# Designing a nanobody against a Solitalea HAD superfamily hydrolase

Target, a HAD superfamily hydrolase from Solitalea: MQQIIDKYPSKTTFVFDLDNTIFPSKDYDLQVYYLFGEFMEYTQPGIQEGKRILNYLAQKQGTTDRAELIDATIDHFAMDPMFKENFERLFRIARVPLKLLMYQQTLEFMQTLVADRKRLFILTAGDPEEQLNKIKQIEWNGLEKYLTVYFTEESEDKSVKTTLDKLSKEYNLTNDEMLLVGNESFKVSGIDLLLVGDLVKI

Starting nanobody, numbered sequentially along the chain: EVQLVESGGGLVQPGRSLTLSCAASGSISDIDLLGWYRQAPGKQRELVAAIFGSIIVYADSVKGRFTISRDNAKNSIYLQMNSLRPEDTALYYCARINLYRPRNSYWGQGTQVTVSS

The two are predicted to dock like this:
């Protein structure tokens, strides 16, 4: 981890994406699918196979967007359409059976950054209620005290750039002081990006 | 060990109201599915109403007439039953279902509701 930090000697501030940077987002999604399957088994007459619902959702994980996946699931199992809203709500409120575990290398990197007195931020897209629900259920190993969270949804254009501009202004930071950590979609012109693939050897 | 005790059942005339109560011997949690179920003679047990977190579900046959609620301070679950019909006659069960660990799911013994002229 120190080898990576040594490549960025001017960086005081590290801005992380949440999903698939800190933890595998499917670990959250699959647990929500499990709860929805079990919920349907106990709430809709004729649904007696909550495990089949989970297996269907798990098999399709990552192949379609969430809205399409939910619609397909409702249709496939002949669910009452009223349960679409309940499924969507579970992503915002679910208490997942298992704590969300960080990628080991991301955890070690953040621990090294805290020991080196660097400033840490999470900057995340998506519904703020859902993203907070994930954050509250991650096993942070004490790192949560050092984090400040920004949501792109709260900026006018909902972009990483505009949200990052707000963050940098609030903390009086220059572009040279910041390192983004995430996937290619997290890139902002004029600010260095550390790809999570270079941090987490998947 | 958790026990569930239903009360408030009885014989009532059509169009009247009853409130069923379910007292839990232990704390009720936001992670539990809290439900009222009913079983008429010769029929299978069916859902009446359920709470799971902020999600509330009603059977179509009771929607608009029945209201489920909870009181965490009293470890209690309620079913307000308005505009009762003869078709509502059944043994009513309270359930605390742990969707994560089914062995921690508990059912009450039931309270009888009879709607008759």

All structures and binding effects here are computed, so they are plausible estimates rather than measurements.

## The hydrophobic face and neighboring R95

Step 1. Binder Y100, in CDR3, rests against target L35 and P97 and hydrogen-bonds to the R95 backbone. How is binding affected by Y100→L?

Result: Very negatively, in the prediction. No reliable binding pose emerges. Leucine lacks both the ring and the hydroxyl, which probably help anchor this loop.

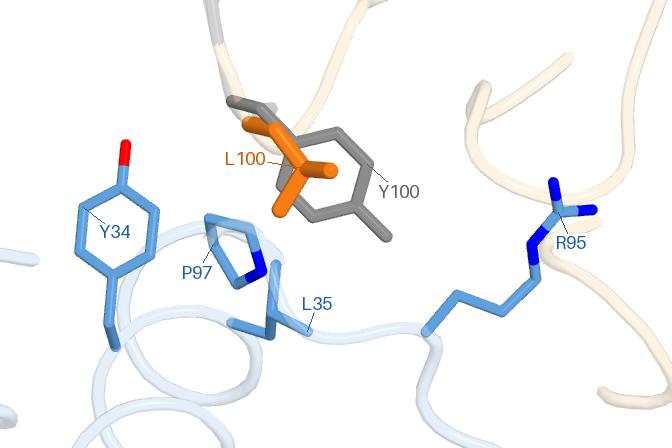
Y100→L on the parent's pose, with the old side chain gray, the new one orange, and target Y34, L35, R95 and P97 blue. Dashes in these pictures mark polar contacts in a single prediction; some don't hold up in repeat predictions, and the text doesn't count them.

Step 2. Binder F52 touches target F39 and L90, while binder I97 meets target Y42. Does the variant with F52→V and I97→V bind more tightly than the parent sequence?

Result: No; predicted binding is far weaker, and the pose is uncertain. Both replacements remove hydrophobic bulk, so either could leave a gap.

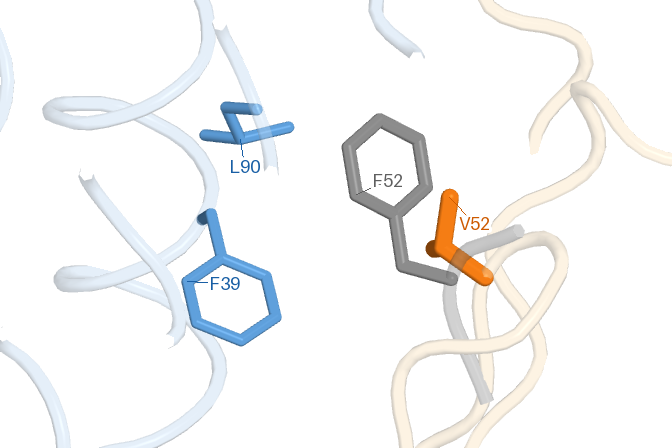
F52→V on the parent's pose, beside target F39 and L90.

Step 3. Binder I31, in CDR1, lies against target R95. Does I31→D make the nanobody less effective at binding?

Result: No, it is predicted to be more effective. D31 keeps the contact and adds a salt bridge, suggesting that a negative charge suits this arginine. The replacement joins the parent sequence.

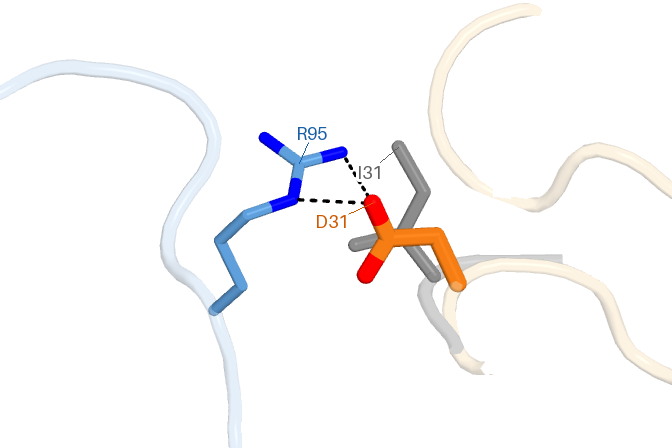
I31→D beside target R95.

## CDR2 and the helices around F39 and R89

Step 4. Binder S54 hydrogen-bonds to target R89, and binder I97 touches target Y42. Compared with the parent sequence, do S54→Q and I97→Q improve binding?

Result: No, modelled binding declines. Both glutamines keep their predecessors' contacts. Binder L33 gains target Y42, while binder D31 loses its packing against target R95. A polar amide may suit Y42 less well, but neither replacement is isolated.

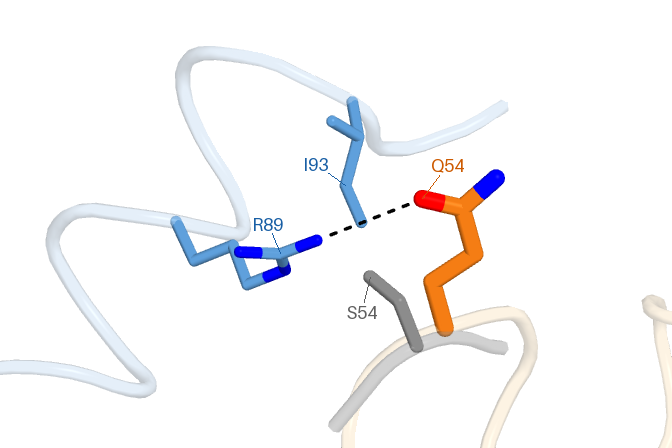
S54→Q near target R89 and I93.

Step 5. Binder I55 nestles among target F39, N86, R89, L90 and I93, whereas binder Y58 only grazes target M82. Which way does affinity move with I55→V and Y58→W?

Result: Downward, by prediction. V55 no longer reaches L90 or I93, although binder V57 picks up target T43. The shorter side chain is a plausible cause, but W58 may contribute.

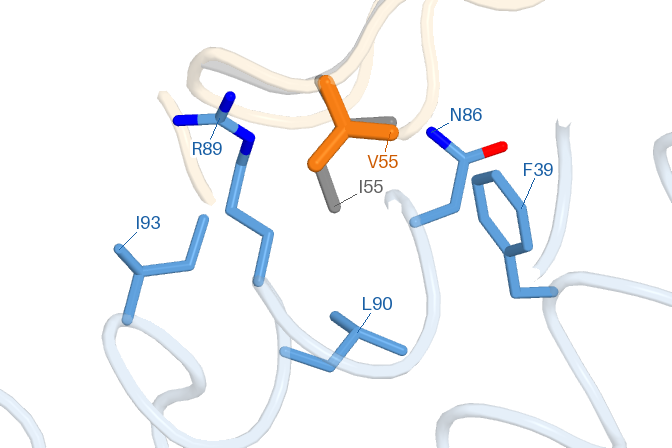
I55→V among target F39, N86, R89, L90 and I93.

Step 6. Binder L99 lies against target E38, F39 and Y42, with a backbone hydrogen bond to Y34. What does L99→T do to binding?

Result: It sharply weakens predicted binding, leaving no dependable pose. Threonine is shorter, more polar and branched near the backbone, so it probably fits this aromatic patch poorly.

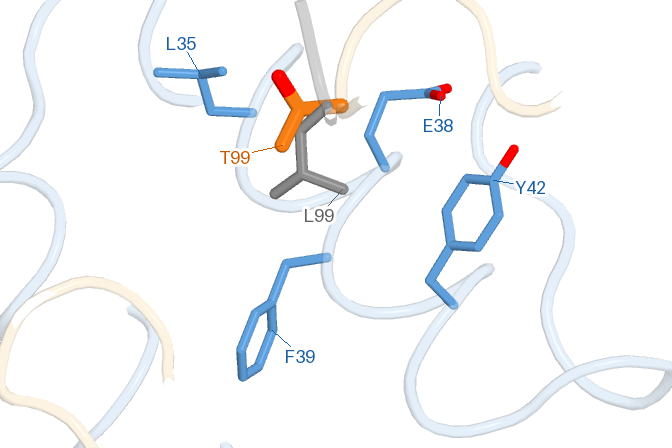
L99→T on the parent's pose, with target L35, E38, F39 and Y42.

Step 7. The ring of binder F52 spans target F39 and L90. Does the F52→G variant bind more tightly than the parent sequence?

Result: No; computed binding is much weaker, and the nanobody cannot be placed with confidence. Removing the side chain likely leaves a hydrophobic cavity and loosens CDR2.

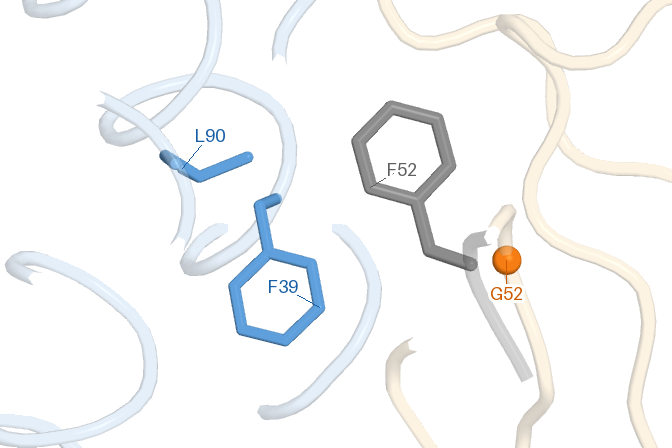
F52→G on the parent's pose, beside target F39 and L90.

Step 8. Binder L33 and L99 both touch target F39, and L99 also meets target Y34, E38 and Y42. Do L33→I and L99→I render the binder less effective?

Result: Yes, far less effective in the prediction, with no trustworthy pose. Isoleucine matches leucine in size and is similarly hydrophobic, so branching presumably matters at one or both positions.

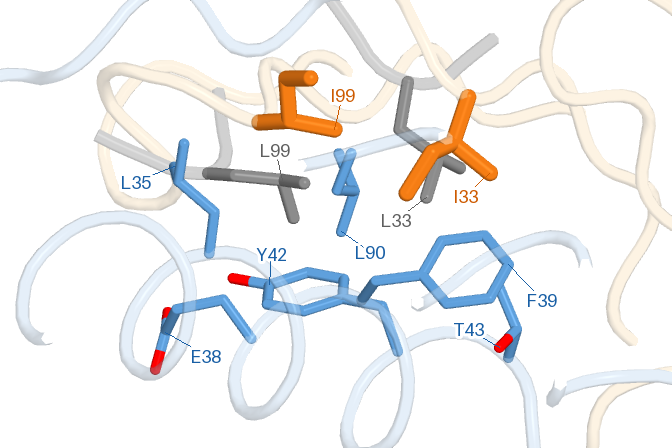
L99→I and L33→I with target L35, E38, F39, Y42, T43 and L90.

Step 9. Binder I97 contacts target Y42, and binder Y100 contacts target L35, R95 and P97. Does the version with I97→L and Y100→E improve on the parent sequence?

Result: No, expected binding declines steeply, and the pose is unresolved. Glutamate may be poorly accommodated beside nonpolar L35 and P97 despite the nearby arginine, though L97 could also matter.

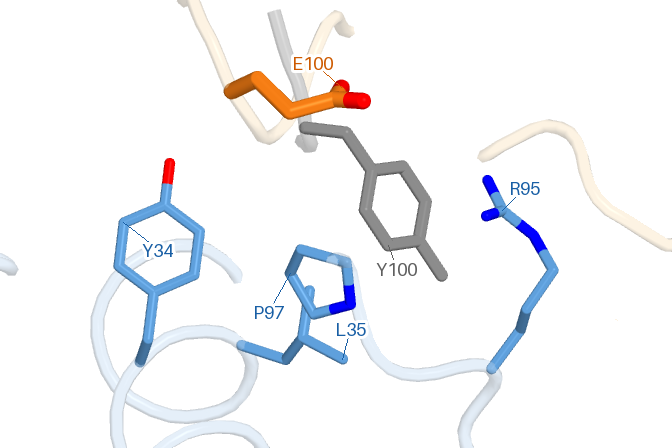
Y100→E on the parent's pose, with target Y34, L35, R95 and P97.

Step 10. Binder S54 hydrogen-bonds to target R89, while binder V57 sits against target F39 and F83. Where does affinity go with S54→F and V57→W?

Result: Far downward, as modelled. No convincing complex forms. Two large aromatics may crowd CDR2 against the helices, and F54 has no hydroxyl to offer R89.

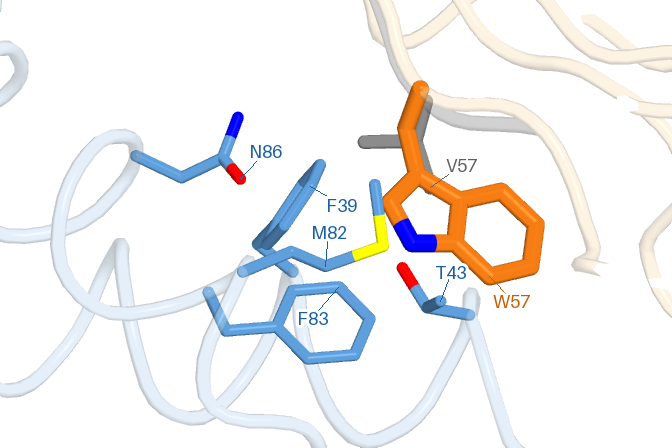
V57→W among target F39, T43, M82, F83 and N86.

Step 11. Binder S54 and I55 both meet target R89, with I55 also touching target F39, N86, L90 and I93. How do S54→D and I55→Y affect binding?

Result: The predicted effect is strongly negative, without a reliable pose. Aspartate could in principle pair with R89, but tyrosine may overfill the space around position 55. Their effects cannot be separated.

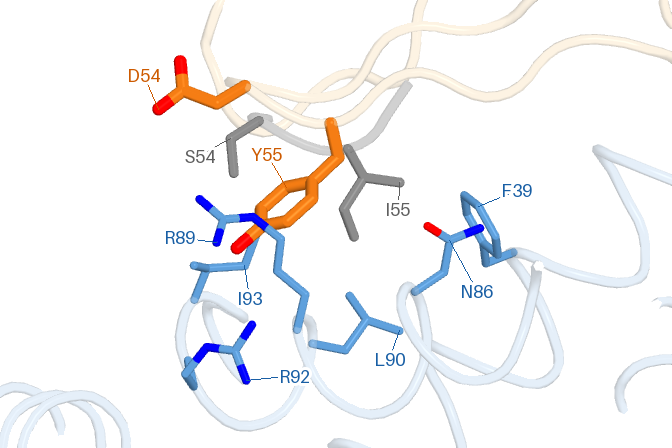
I55→Y and S54→D on the parent's pose, with target F39, N86, R89, L90, R92 and I93.

Step 12. Binder V57 touches target F39 and F83, and binder I97 touches target Y42. With V57→I and I97→Y, does the nanobody bind more tightly than the parent sequence?

Result: No; modelled binding is far weaker, and the placement is doubtful. Both side chains grow, possibly beyond the room available.

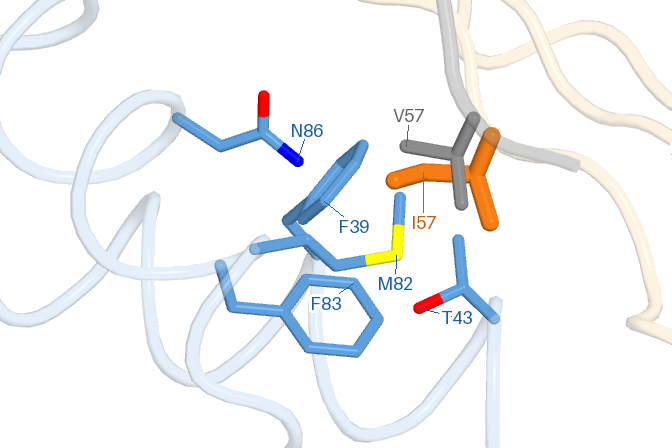
V57→I among target F39, T43, M82, F83 and N86.

Step 13. Binder L33 leans on target F39, and binder Y58 brushes target M82. Do L33→V and Y58→L make binding less effective?

Result: Yes, much less effective by prediction, with no credible pose. Valine may fall short of F39, or Y58 may help support the binder's own loop.

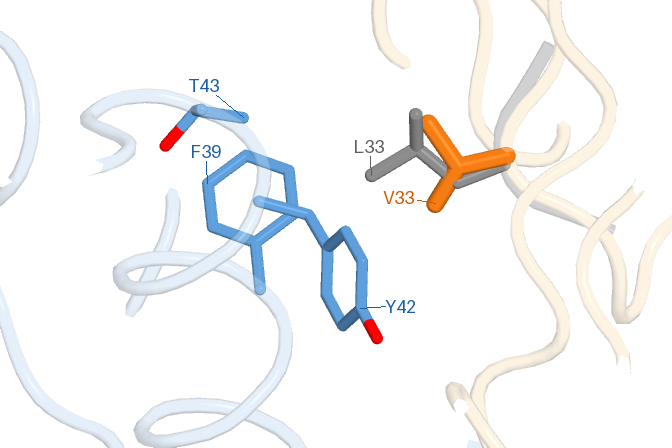
L33→V on the parent's pose, near target F39, Y42 and T43.

## CDR3 and the surface around L35

Step 14. The side chain of binder L99 contacts target E38, F39 and Y42. Compared with the parent sequence, does L99→I alone improve binding?

Result: No, predicted binding declines greatly. I99 keeps target E38 and the backbone bond to Y34 and gains L35, but loses F39 and Y42. Binder I55 also loses target L90. Leucine's shape seems necessary to reach both rings, which could also explain step 8.

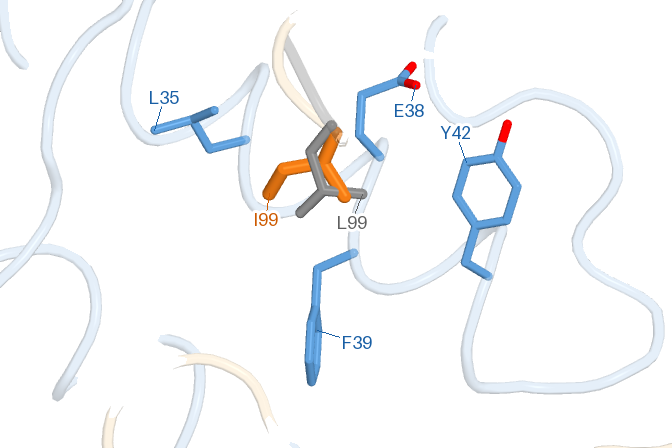
L99→I with target L35, E38, F39 and Y42.

Step 15. Binder S54 hydrogen-bonds to target R89. Binder Y100 touches target L35, R95 and P97 and bonds to the R95 backbone. Which direction does affinity take with S54→V and Y100→W?

Result: Strongly upward, in the prediction. W100 gives up R95 but spreads across target Q31, Y34, L35, V96 and P97, making a backbone hydrogen bond to Y34 as binder L99 loses its own. Binder F52 and L99 gain target L35. Meanwhile, binder V54 only skims R89, and binder I55 loses target I93.

The larger ring's broad packing is the likeliest explanation, though it is not tested alone. Both replacements enter the parent sequence.

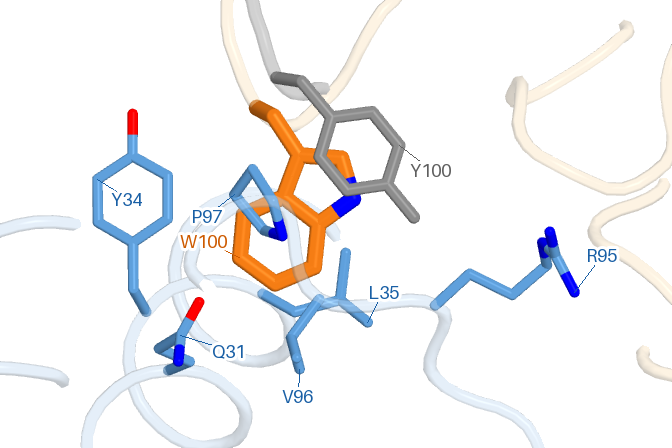
Y100→W with target Q31, Y34, L35, R95, V96 and P97.

## The edge at R89 and L90

Step 16. Binder V54 lightly touches target R89, and binder N104 has no consistent target partner. How is binding affected by V54→S and N104→D?

Result: Positively, as computed. S54 still only grazes R89, D104 finds no lasting contact, and binder V57 gains target T43. These contacts do not clearly explain the gain. Both replacements are carried forward.

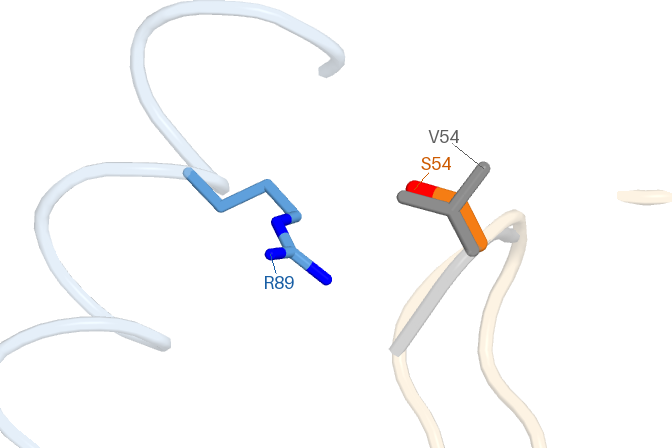
V54→S beside target R89.

Step 17. Binder L33 and I55 share target F39, and I55 also reaches target N86, R89, L90 and I93. Does the variant with L33→Q and I55→F bind more tightly than the parent sequence?

Result: No; expected binding is far weaker, with no dependable arrangement. Polarity beside F39, excess bulk at position 55, or both may be responsible.

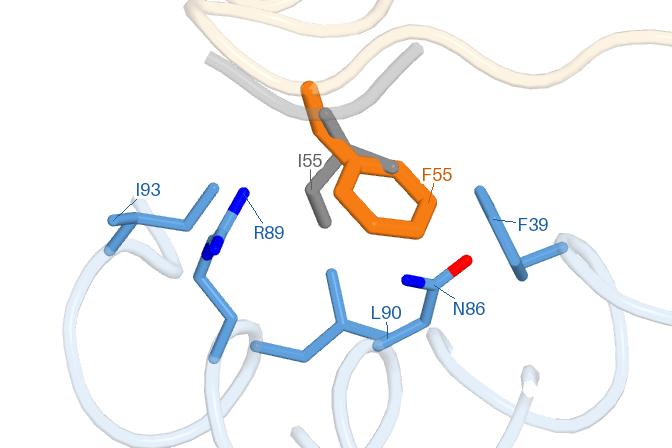
I55→F on the parent's pose, among target F39, N86, R89, L90 and I93.

Step 18. Binder F52 now rests against target L35 and L90. Does F52→W render the nanobody less effective at binding?

Result: Yes, it is predicted to be far less effective. W52 keeps both contacts and adds target F39. Binder L33 gains target T43, and binder L99 regains its backbone bond to target Y34. However, binder I55 loses target R89 and L90, and L99 loses target L35. The bigger ring may wedge its neighbors away from the surface.

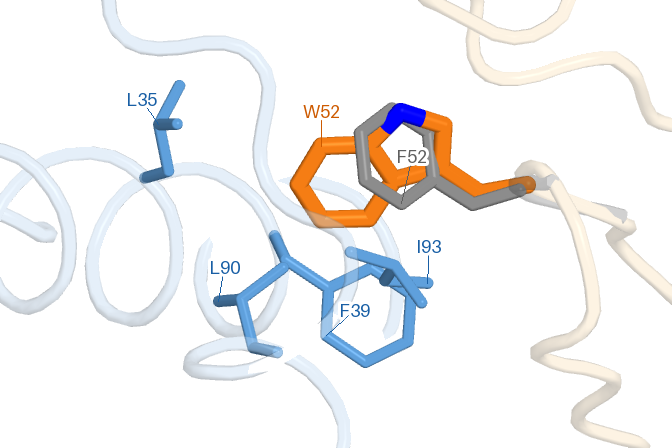
F52→W with target L35, F39, L90 and I93.

## The whole interface

The best design comes from step 16. It carries I31→D, Y100→W and N104→D, and is predicted to bind far better than the start.

Final nanobody: EVQLVESGGGLVQPGRSLTLSCAASGSISDDDLLGWYRQAPGKQRELVAAIFGSIIVYADSVKGRFTISRDNAKNSIYLQMNSLRPEDTALYYCARINLWRPRDSYWGQGTQVTVSS

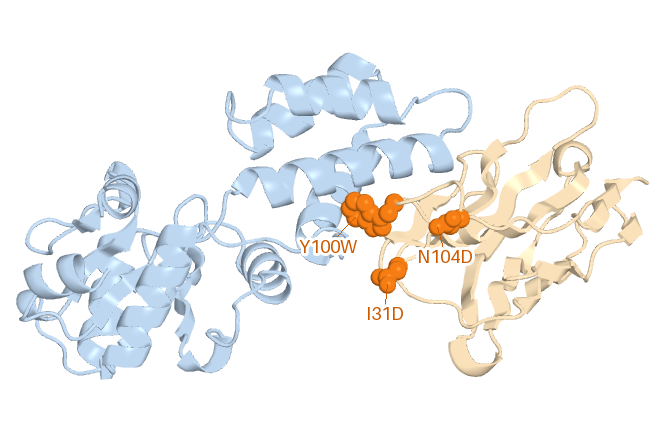
The final complex, with the target pale blue, the binder pale orange and side chains that differ from the start as orange spheres.

The predictions favor closely fitted hydrophobic side chains over target L35, F39, Y42 and L90. The clearest preferences are phenylalanine at binder position 52, where both glycine and tryptophan fare badly, and leucine at 99, where even isoleucine does. Binder L33, I55, V57 and I97 complete this surface and seem worth keeping, although they are only changed in pairs.

At binder position 100, the predictions favor a large aromatic, apparently tryptophan, reaching target Y34, L35 and P97. At 31 they favor aspartate facing target R95. Binder S54 and D104 accompany a gain, but their separate roles remain unclear.

The predictions argue against shrinking, enlarging or rebranching the central hydrophobic side chains, placing polar groups among them, or removing the ring at position 100.